A tryptophan on one of the target's helices, with two leucines, an arginine and a lysine nearby, marks the site considered here. The target is an LprI-like N-terminal domain-containing protein from Acinetobacter, named after the lysozyme inhibitor LprI, and the binder is a 126-residue nanobody.

Target sequence: MMKKSLLILTLAMSSEIYAAQICAKSANSFEATECLDKEVKRLRTELNTIYKKVYKQTEARKELDTAQKSWSNYKDQQCGDFVSVDSGYSPSTMIFNLDCQVTLLKQRIEFLKSL

Starting nanobody: QVQLQESGGGLVAAGGSLRLSCAASGNTSDIKNMGWYRQAPGKERELVASINSGGGTKYADSVKGRFTISRDNAKNTVYLAMASLKPEDTAVYYCAAGLFFGFEEPISEEEFYDYWGQGTQVTVSS

This is the structural model for those sequences.
């Protein structure tokens, strides 16, 4: 786990911890937060689109809905309270939260596309 | 297909109360999120409140503490209880429903709502 490593923490200047490649050029933590927030919003829209497509295609709609609810709750717990406690409520907590969401959204989107 | 029918709008004095209702009909079993939007003349449509199938709610800052969204899943109906009404609350209020929703939290993204009602006018006189 990235934050779990002392190397990640020592390398985790605000600009250096931005995992989303599209936001790597941010000049400061404010710009990084703005960039990551936009990316999360874009990925939420993308997820909604692919989810609706899979929902229409499958006969296992109830099972898909249950799995998606579980995934959404997992994302909220992993990126919310876990990140806050693990980061010690540091000034970088918001960046870590948003980066976590970008990561999990991308992974979920890719899985749904494979179906 | 889902049809949404708003009711309960009208003219009310400042400080007064109204209760809006929105009944959903048709293929309602897939509705995950319902919400209220409003549009005042010359302004963009804005979120007022949203509620998901689990009862989680979200409110615009301008109505928090004064408005309450609630949902009767058995009737496929969403309500907006409006109290302490102000002239600034004057708008056409729209009901909206999102069907295939992949998030647990209440939706604020307007583009996630698949169906919209025709709107009901709320006018708050000073």
């Amino acid at each position: 786990m990235m934050k779990k490593s002392l190397l990640i923490l020592t390398l985790a200047m605000s600009s250096e911890i931005y995992a989303a490649q599209i936001c790597a050029k941010s000049a400061n933590s404010f710009e990084a937060t703005e960039c990551l927030d936009k990316e999360v919003k874009r990925l939420r829209t993308e997820l909604n689109t692919i989810y609706k497509k899979v929902y229409k295609q499958t006969e296992a709609r109830k099972e898909l809905d249950t799995a998606q609810k579980s995934w959404s709750n997992y994302k909220d717990q992993q990126c919310g309270d876990f990140v806050s406690v693990d980061s010690g409520y540091s000034p970088s907590t918001m960046i870590f939260n948003l980066d976590c969401q970008v990561t999990l959204l991308k992974q979920r989107i890719e899985f749904l596309k494979s179906l | 297909q889902v049809q949404l029918q708003e009711s309960g709008g009208g003219l009310v004095a400042a400080g007064g109360s109204l209760r809006l209702s929105c009944a959903a009909s048709g293929n309602t079993s897939d509705i995950k999120n319902m919400g209220w939007y409003r549009q005042a003349p010359g302004k963009e449509r804005e979120l007022v409140a949203s509620i998901n199938s689990g009862g989680g709610t979200k409110y615009a800052d301008s109505v928090k503490g004064r408005f309450t969204i609630s949902r009767d899943n058995a009737k496929n109906t969403v309500y907006l209880a409006m109290a302490s009404l102000k002239p600034e609350d004057t708008a056409v209020y729209y009901c909206a429903a999102g069907l295939f929703f992949g998030f647990e939290e209440p939706i604020s993204e307007e583009e996630f709502y698949d169906y919209w009602g025709q709107g009901t006018q709320v006018t708050v006189s000073s």

All structures and outcomes here come from computed predictions, not from measurements. Numbering runs sequentially along each chain and follows no antibody scheme. Each variant is made from the best design so far, called the template. Mutations are always in the binder, and the residues they touch are the target's.

Problem: Phe101 to Leu and Asp114 to Gly come together in CDR3. Phe101 only grazes Asn48 and Tyr51, while Asp114 forms a salt bridge with Lys52. Following these mutations, how does the binder compare with the template?

Solution: It is predicted to bind far worse, so the starting design stays. No reliable pose emerges. Losing the salt bridge is a plausible cause, but this variant cannot separate the two mutations.

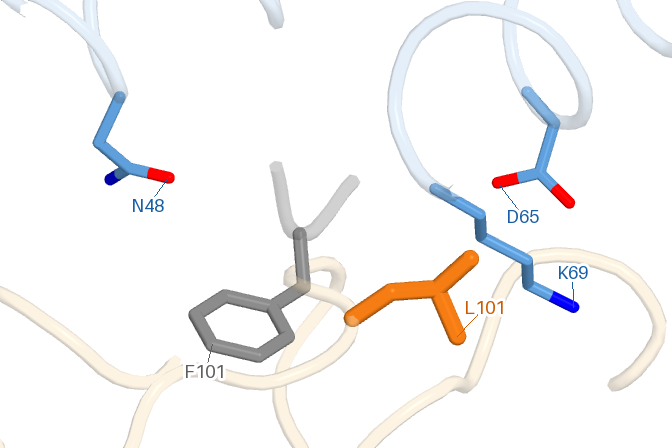
Phe101 to Leu is overlaid on the template's pose, with the old side chain gray, the new one orange, and target residues Asn48, Asp65 and Lys69 blue. Here and below, any dashes link polar atoms that lie close in one sampled model; the description keeps to bonds found in a majority of the models.

Problem: Phe100 to Trp enlarges a CDR3 ring that rests against Lys52, Tyr55 and Lys56. How would you describe its impact on binding?

Solution: Negative, by prediction, and the mutation is dropped. The variant cannot be placed with confidence. The larger indole may not fit against this stretch of the target.

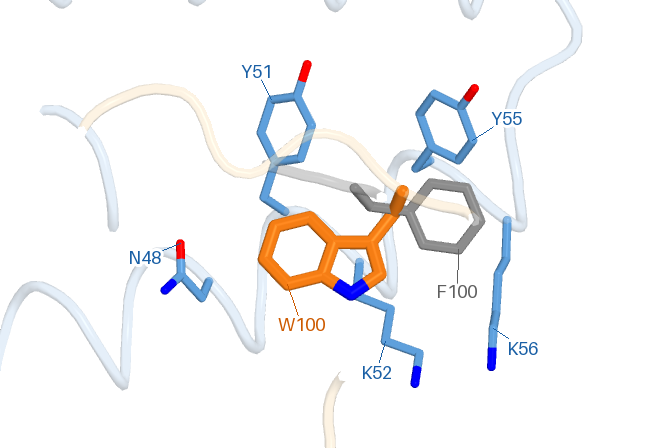
Phe100 to Trp is shown with target residues Asn48, Tyr51, Lys52, Tyr55 and Lys56.

Problem: Phe112 to Trp alters a CDR3 residue lying against Arg44, Thr45 and Asn48. Would you keep this variant or drop it?

Solution: Drop it; predicted binding suffers. Its new contacts are uncertain, but a helix surface that accommodates a phenyl ring may not suit a wider one.

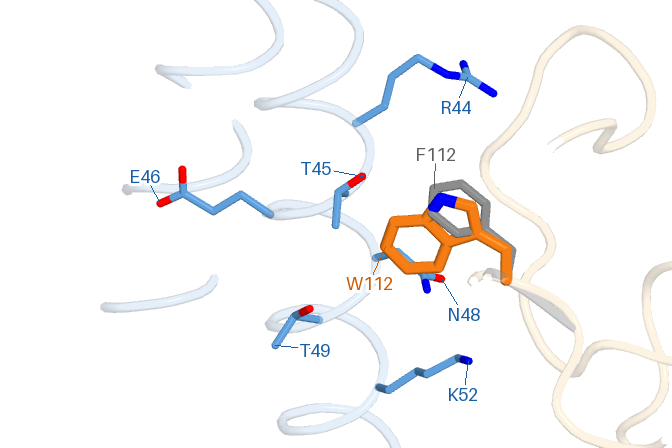
Phe112 to Trp is overlaid on the template's pose near target residues Arg44, Thr45 and Asn48.

Problem: Glu104 to Arg reverses a charge in CDR3, at a residue whose backbone hydrogen-bonds to Ser72. How does the resulting binder compare with the template?

Solution: It is expected to bind worse and is set aside. There is no dependable pose, though a long, positive side chain could be unwelcome near the target's Lys69.

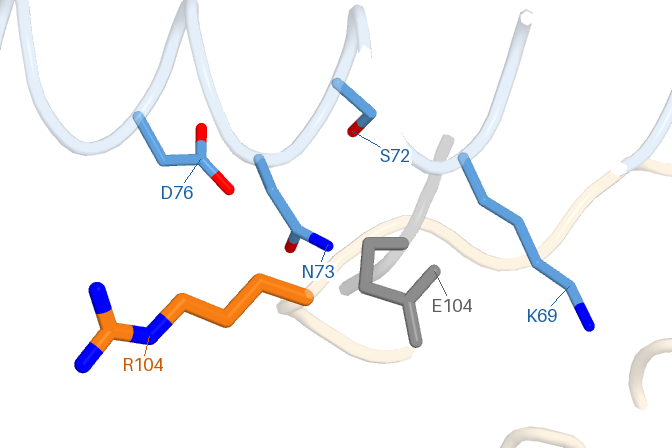
Glu104 to Arg is overlaid on the template's pose beside target residues Lys69, Ser72, Asn73 and Asp76.

Problem: Phe112 to Met replaces the ring covering Arg44, Thr45 and Asn48 with a flexible chain. What is the impact on binding?

Solution: Strongly negative in the prediction, so Phe112 stays. No clear binding mode is found. Since tryptophan also loses ground here, both the size and the flat shape of phenylalanine probably matter.

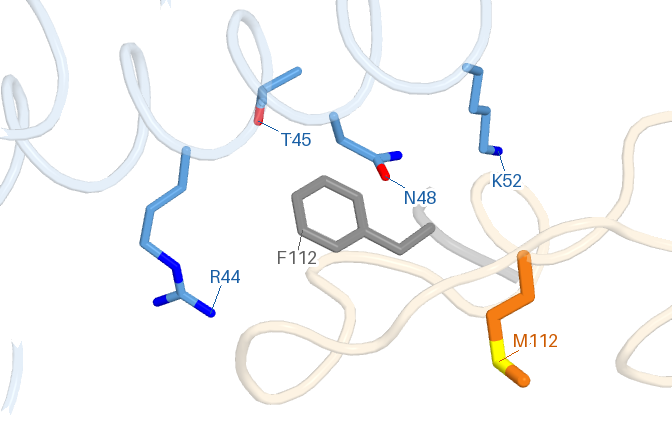
Phe112 to Met is shown with target residues Arg44, Thr45, Asn48 and Lys52.

Problem: Lys32 to Tyr in CDR1 is paired with Gly102 to Tyr in CDR3. Lys32 forms a salt bridge with Asp65 but sits near the like-charged Lys69, and the Gly102 backbone hydrogen-bonds to Gln68. Would you keep the pair or drop it?

Solution: Drop it; modelled binding suffers badly. The pose is unresolved. A ring may crowd the spot where glycine brings the backbone close to the target, but the lost salt bridge could also be responsible.

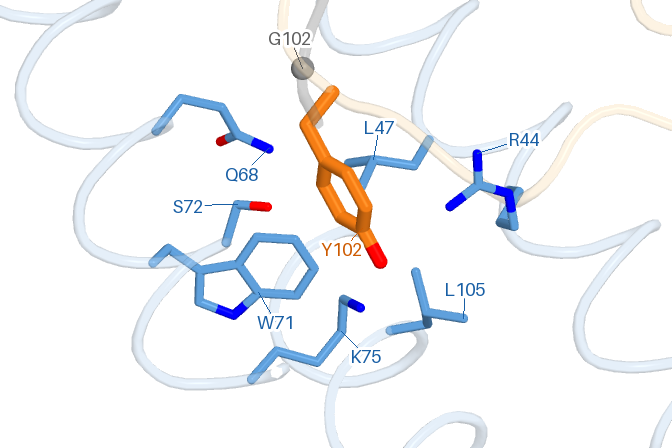
Gly102 to Tyr is overlaid on the template's pose among target residues including Gln68, Trp71 and Ser72.

Problem: Lys32 to Phe removes the charge beside Asp65 and Lys69, while Phe100 to Val shrinks the side chain on Lys52, Tyr55 and Lys56. Following both, how does the binder compare with the template?

Solution: It is predicted to bind worse, and neither mutation is kept. Without a trustworthy pose the cause stays open, although phenylalanine offers neither a charge nor a hydrogen bond to the target's Asp65.

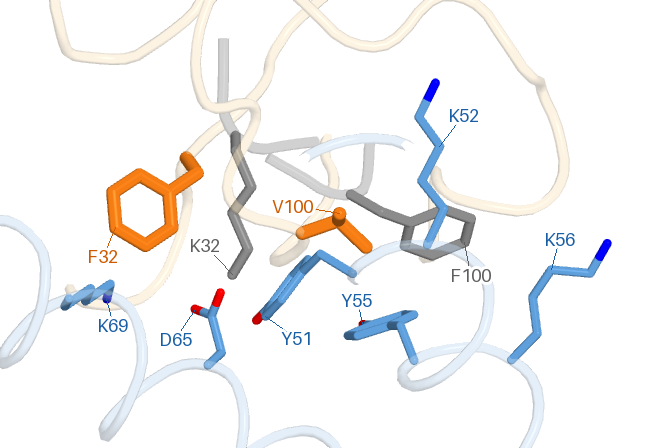
Phe100 to Val and Lys32 to Phe are shown with target residues including Lys52, Tyr55, Asp65 and Lys69.

Problem: Phe100 to Ala accompanies Glu104 to Asn. The old ring touches Lys52, Tyr55 and Lys56, and the glutamate bonds to Ser72 through its backbone. How would you describe their impact?

Solution: Positive, by prediction, and this variant becomes the template. Ala100 nestles against Tyr51 and Tyr55. Asn104 retains the Ser72 bond, adds a hydrogen bond to the Lys69 backbone, and packs against both residues. The binder's Phe112 also gains a backbone hydrogen bond to Lys52. Shorter side chains may let the loop settle closer, though neither mutation can take the credit alone.

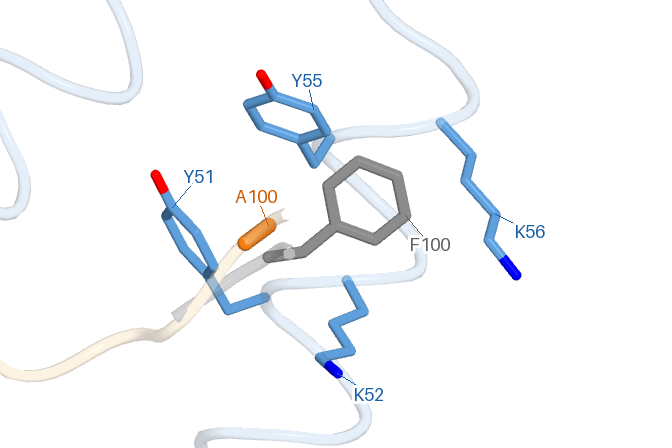
Phe100 to Ala is shown with target residues Tyr51, Lys52, Tyr55 and Lys56.

Problem: Asp30 to Phe in CDR1 comes with Phe103 to Trp in CDR3. In this template Asp30 only brushes Tyr55 and Arg61, whereas Phe103 sits in a pocket formed by Arg44, Leu47, Trp71, Lys75 and Leu105. Keep or drop?

Solution: Drop it; predicted binding falls steeply. No convincing complex is found. Tryptophan may overfill the pocket, but a cost from the change at position 30 cannot be excluded.

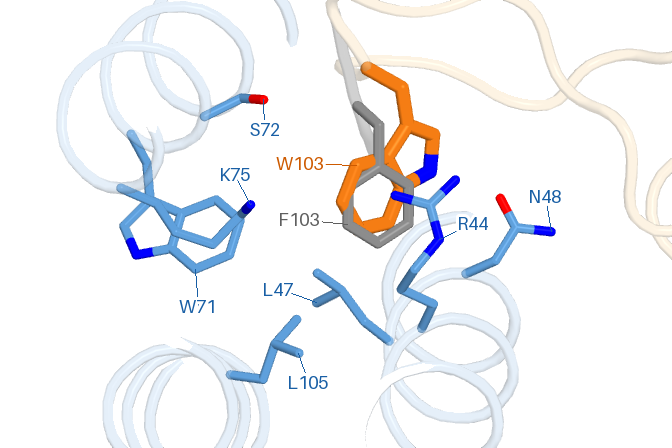
Phe103 to Trp is shown with target residues including Arg44, Leu47, Trp71, Lys75 and Leu105.

Problem: Asp114 to Gly, now on its own, removes the carboxylate paired with Lys52. How does this binder compare with the template?

Solution: It is computed to bind far worse, so Asp114 stays. Its placement is uncertain. The salt bridge probably matters, and glycine may also loosen the loop. This mutation could therefore account for the earlier loss when it accompanied Phe101 to Leu.

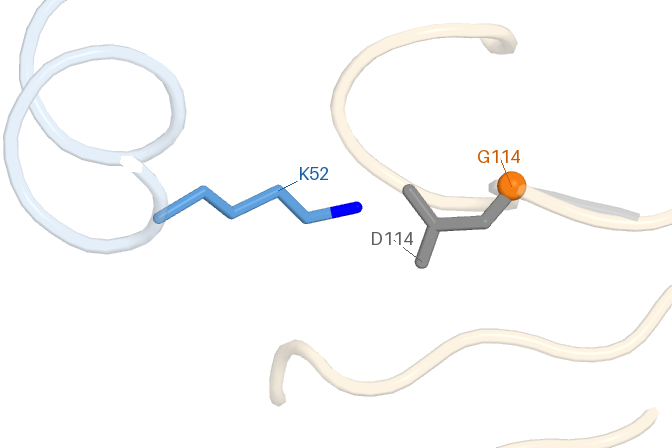
Asp114 to Gly is overlaid on the template's pose beside the target's Lys52.

Problem: Phe103 to Gly removes the side chain lying among Arg44, Leu47, Trp71, Lys75 and Leu105. What impact would you expect?

Solution: The predicted impact is strongly negative, and the template stands. The binder finds no settled position, probably because glycine leaves the pocket's nonpolar surfaces without a partner.

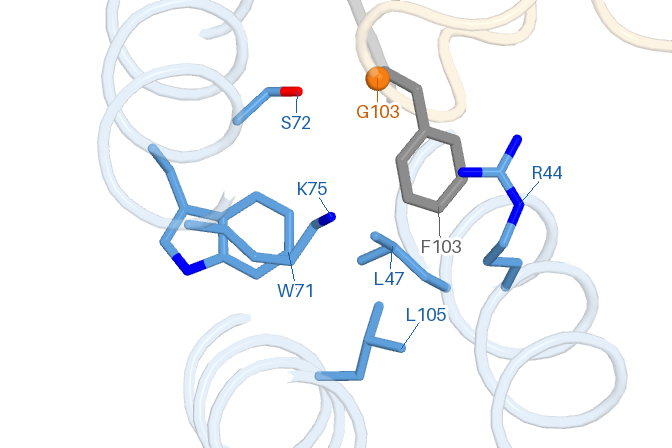
Phe103 to Gly is shown with target residues including Leu47, Trp71 and Leu105.

Problem: Phe101 to Ile puts a branched aliphatic chain in place of a ring that scarcely reaches Asn48 and Tyr51. Would you keep this variant or drop it?

Solution: Keep it; predicted binding improves greatly, making it the new template. Ile101 makes only glancing contact with Asn48, Tyr51 and Lys52, while the binder's Ala100 gains packing against Lys52. These small changes do not explain so large a gain. Isoleucine, which branches next to the backbone, may favor a suitable loop shape.

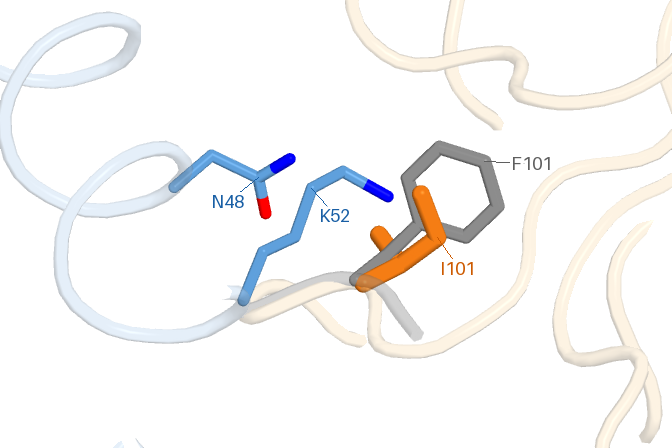
Phe101 to Ile is shown with target residues Asn48 and Lys52.

Problem: Phe103 to Tyr adds a hydroxyl to the ring held by Arg44, Leu47, Trp71, Lys75 and Leu105. Following this mutation, how does the binder compare with the template?

Solution: It is predicted to bind far worse and is discarded. Tyr103 hydrogen-bonds to the Arg44 backbone and still touches Arg44, Leu47 and Leu105, but no longer packs against Trp71 or Lys75. Elsewhere in the binder, Asp30 gains contact with Tyr55 and Ala100 loses it with Lys52. Accommodating the hydroxyl seems to shift the ring, at a cost that the new bond cannot repay.

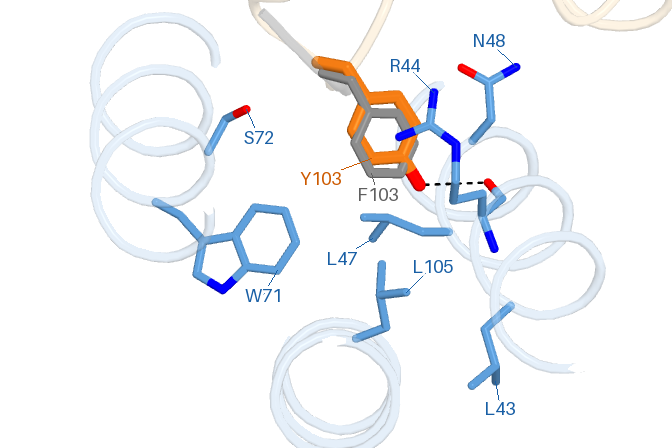
Phe103 to Tyr is shown with target residues including Arg44, Leu47, Trp71 and Leu105.

Problem: Phe103 to Pro swaps the aromatic ring in that same pocket for a small ring tied to the backbone. How would you describe the impact?

Solution: Sharply negative in the prediction, so Phe103 remains. No pose can be trusted. Proline is probably too short to fill the pocket, and it may distort the loop too.

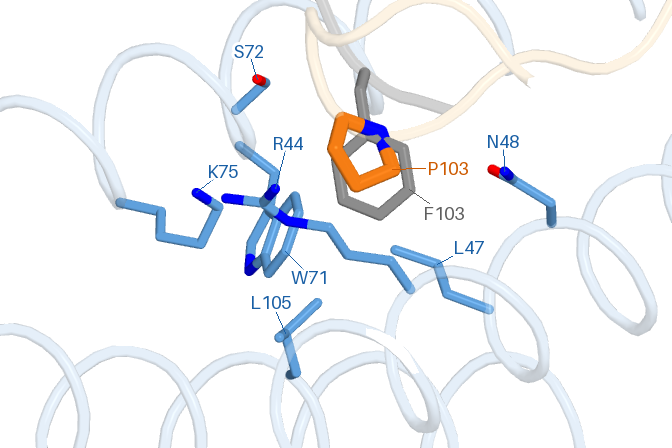
Phe103 to Pro is shown with target residues including Arg44, Trp71, Lys75 and Leu105.

Problem: Asp30 to Ile places a nonpolar side chain at a CDR1 position that now only skims Tyr55. Would you keep it or drop it?

Solution: Drop it; modelled binding suffers. Ile30 touches Tyr55 just as lightly, and the binder's Ala100 loses its packing against Lys52. The mutation appears to give up a charge near the target's Arg61 without gaining useful burial.

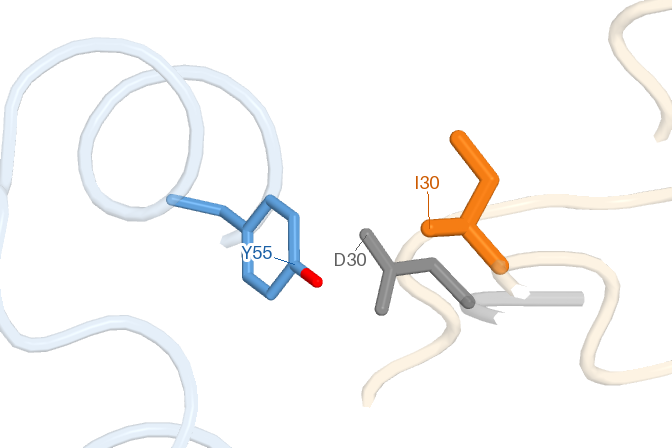
Asp30 to Ile is shown with the target's Tyr55.

Problem: Lys32 to Gln neutralizes the residue that forms a salt bridge with Asp65 and lies close to Lys69. How does the resulting binder compare with the template?

Solution: It is predicted to bind better and becomes the template. Gln32 hydrogen-bonds to both Asp65 and Lys69. The binder's Asp30 gains a salt bridge with Arg61, and its Ile101 a backbone hydrogen bond to Lys69. An amide both donates and accepts hydrogen bonds, so it likely satisfies these oppositely charged neighbors while repelling neither.

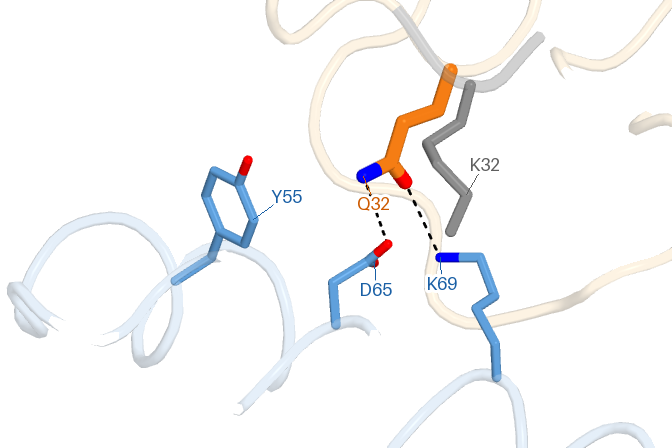
Lys32 to Gln is shown with target residues Tyr55, Asp65 and Lys69.

The best design overall carries Lys32 to Gln, Phe100 to Ala, Phe101 to Ile and Glu104 to Asn. It is predicted to bind far better than the starting nanobody, with a confidently modelled interface.

Final sequence: QVQLQESGGGLVAAGGSLRLSCAASGNTSDIQNMGWYRQAPGKERELVASINSGGGTKYADSVKGRFTISRDNAKNTVYLAMASLKPEDTAVYYCAAGLAIGFNEPISEEEFYDYWGQGTQVTVSS

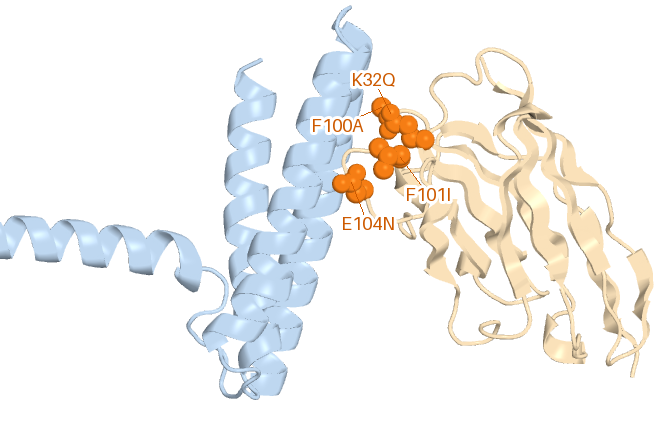
The whole final complex shows the target in pale blue and the binder in pale orange, with the side chains that differ from the start as orange spheres.

What does this target want from a binder? The predictions favor a CDR3 anchored by Phe103 in the pocket beside the target's Trp71, by Phe112 across Arg44, Thr45 and Asn48, and by Asp114 paired with Lys52. The binder's Glu105 and Glu109 form salt bridges with Arg44, and its Glu111 hydrogen-bonds to Thr45, though no variant tests them.

Around those anchors, the predictions favor isoleucine at binder position 101, alanine at 100 together with asparagine at 104, a neutral amide at 32 and aspartate at 30. Gly102 bonds to Asn48 and Gln68 through its backbone and is probably best left small. The changes to avoid are trimming or adding to the ring at 103, tryptophan or methionine at 112, extra bulk at 100, arginine at 104 and glycine at 114.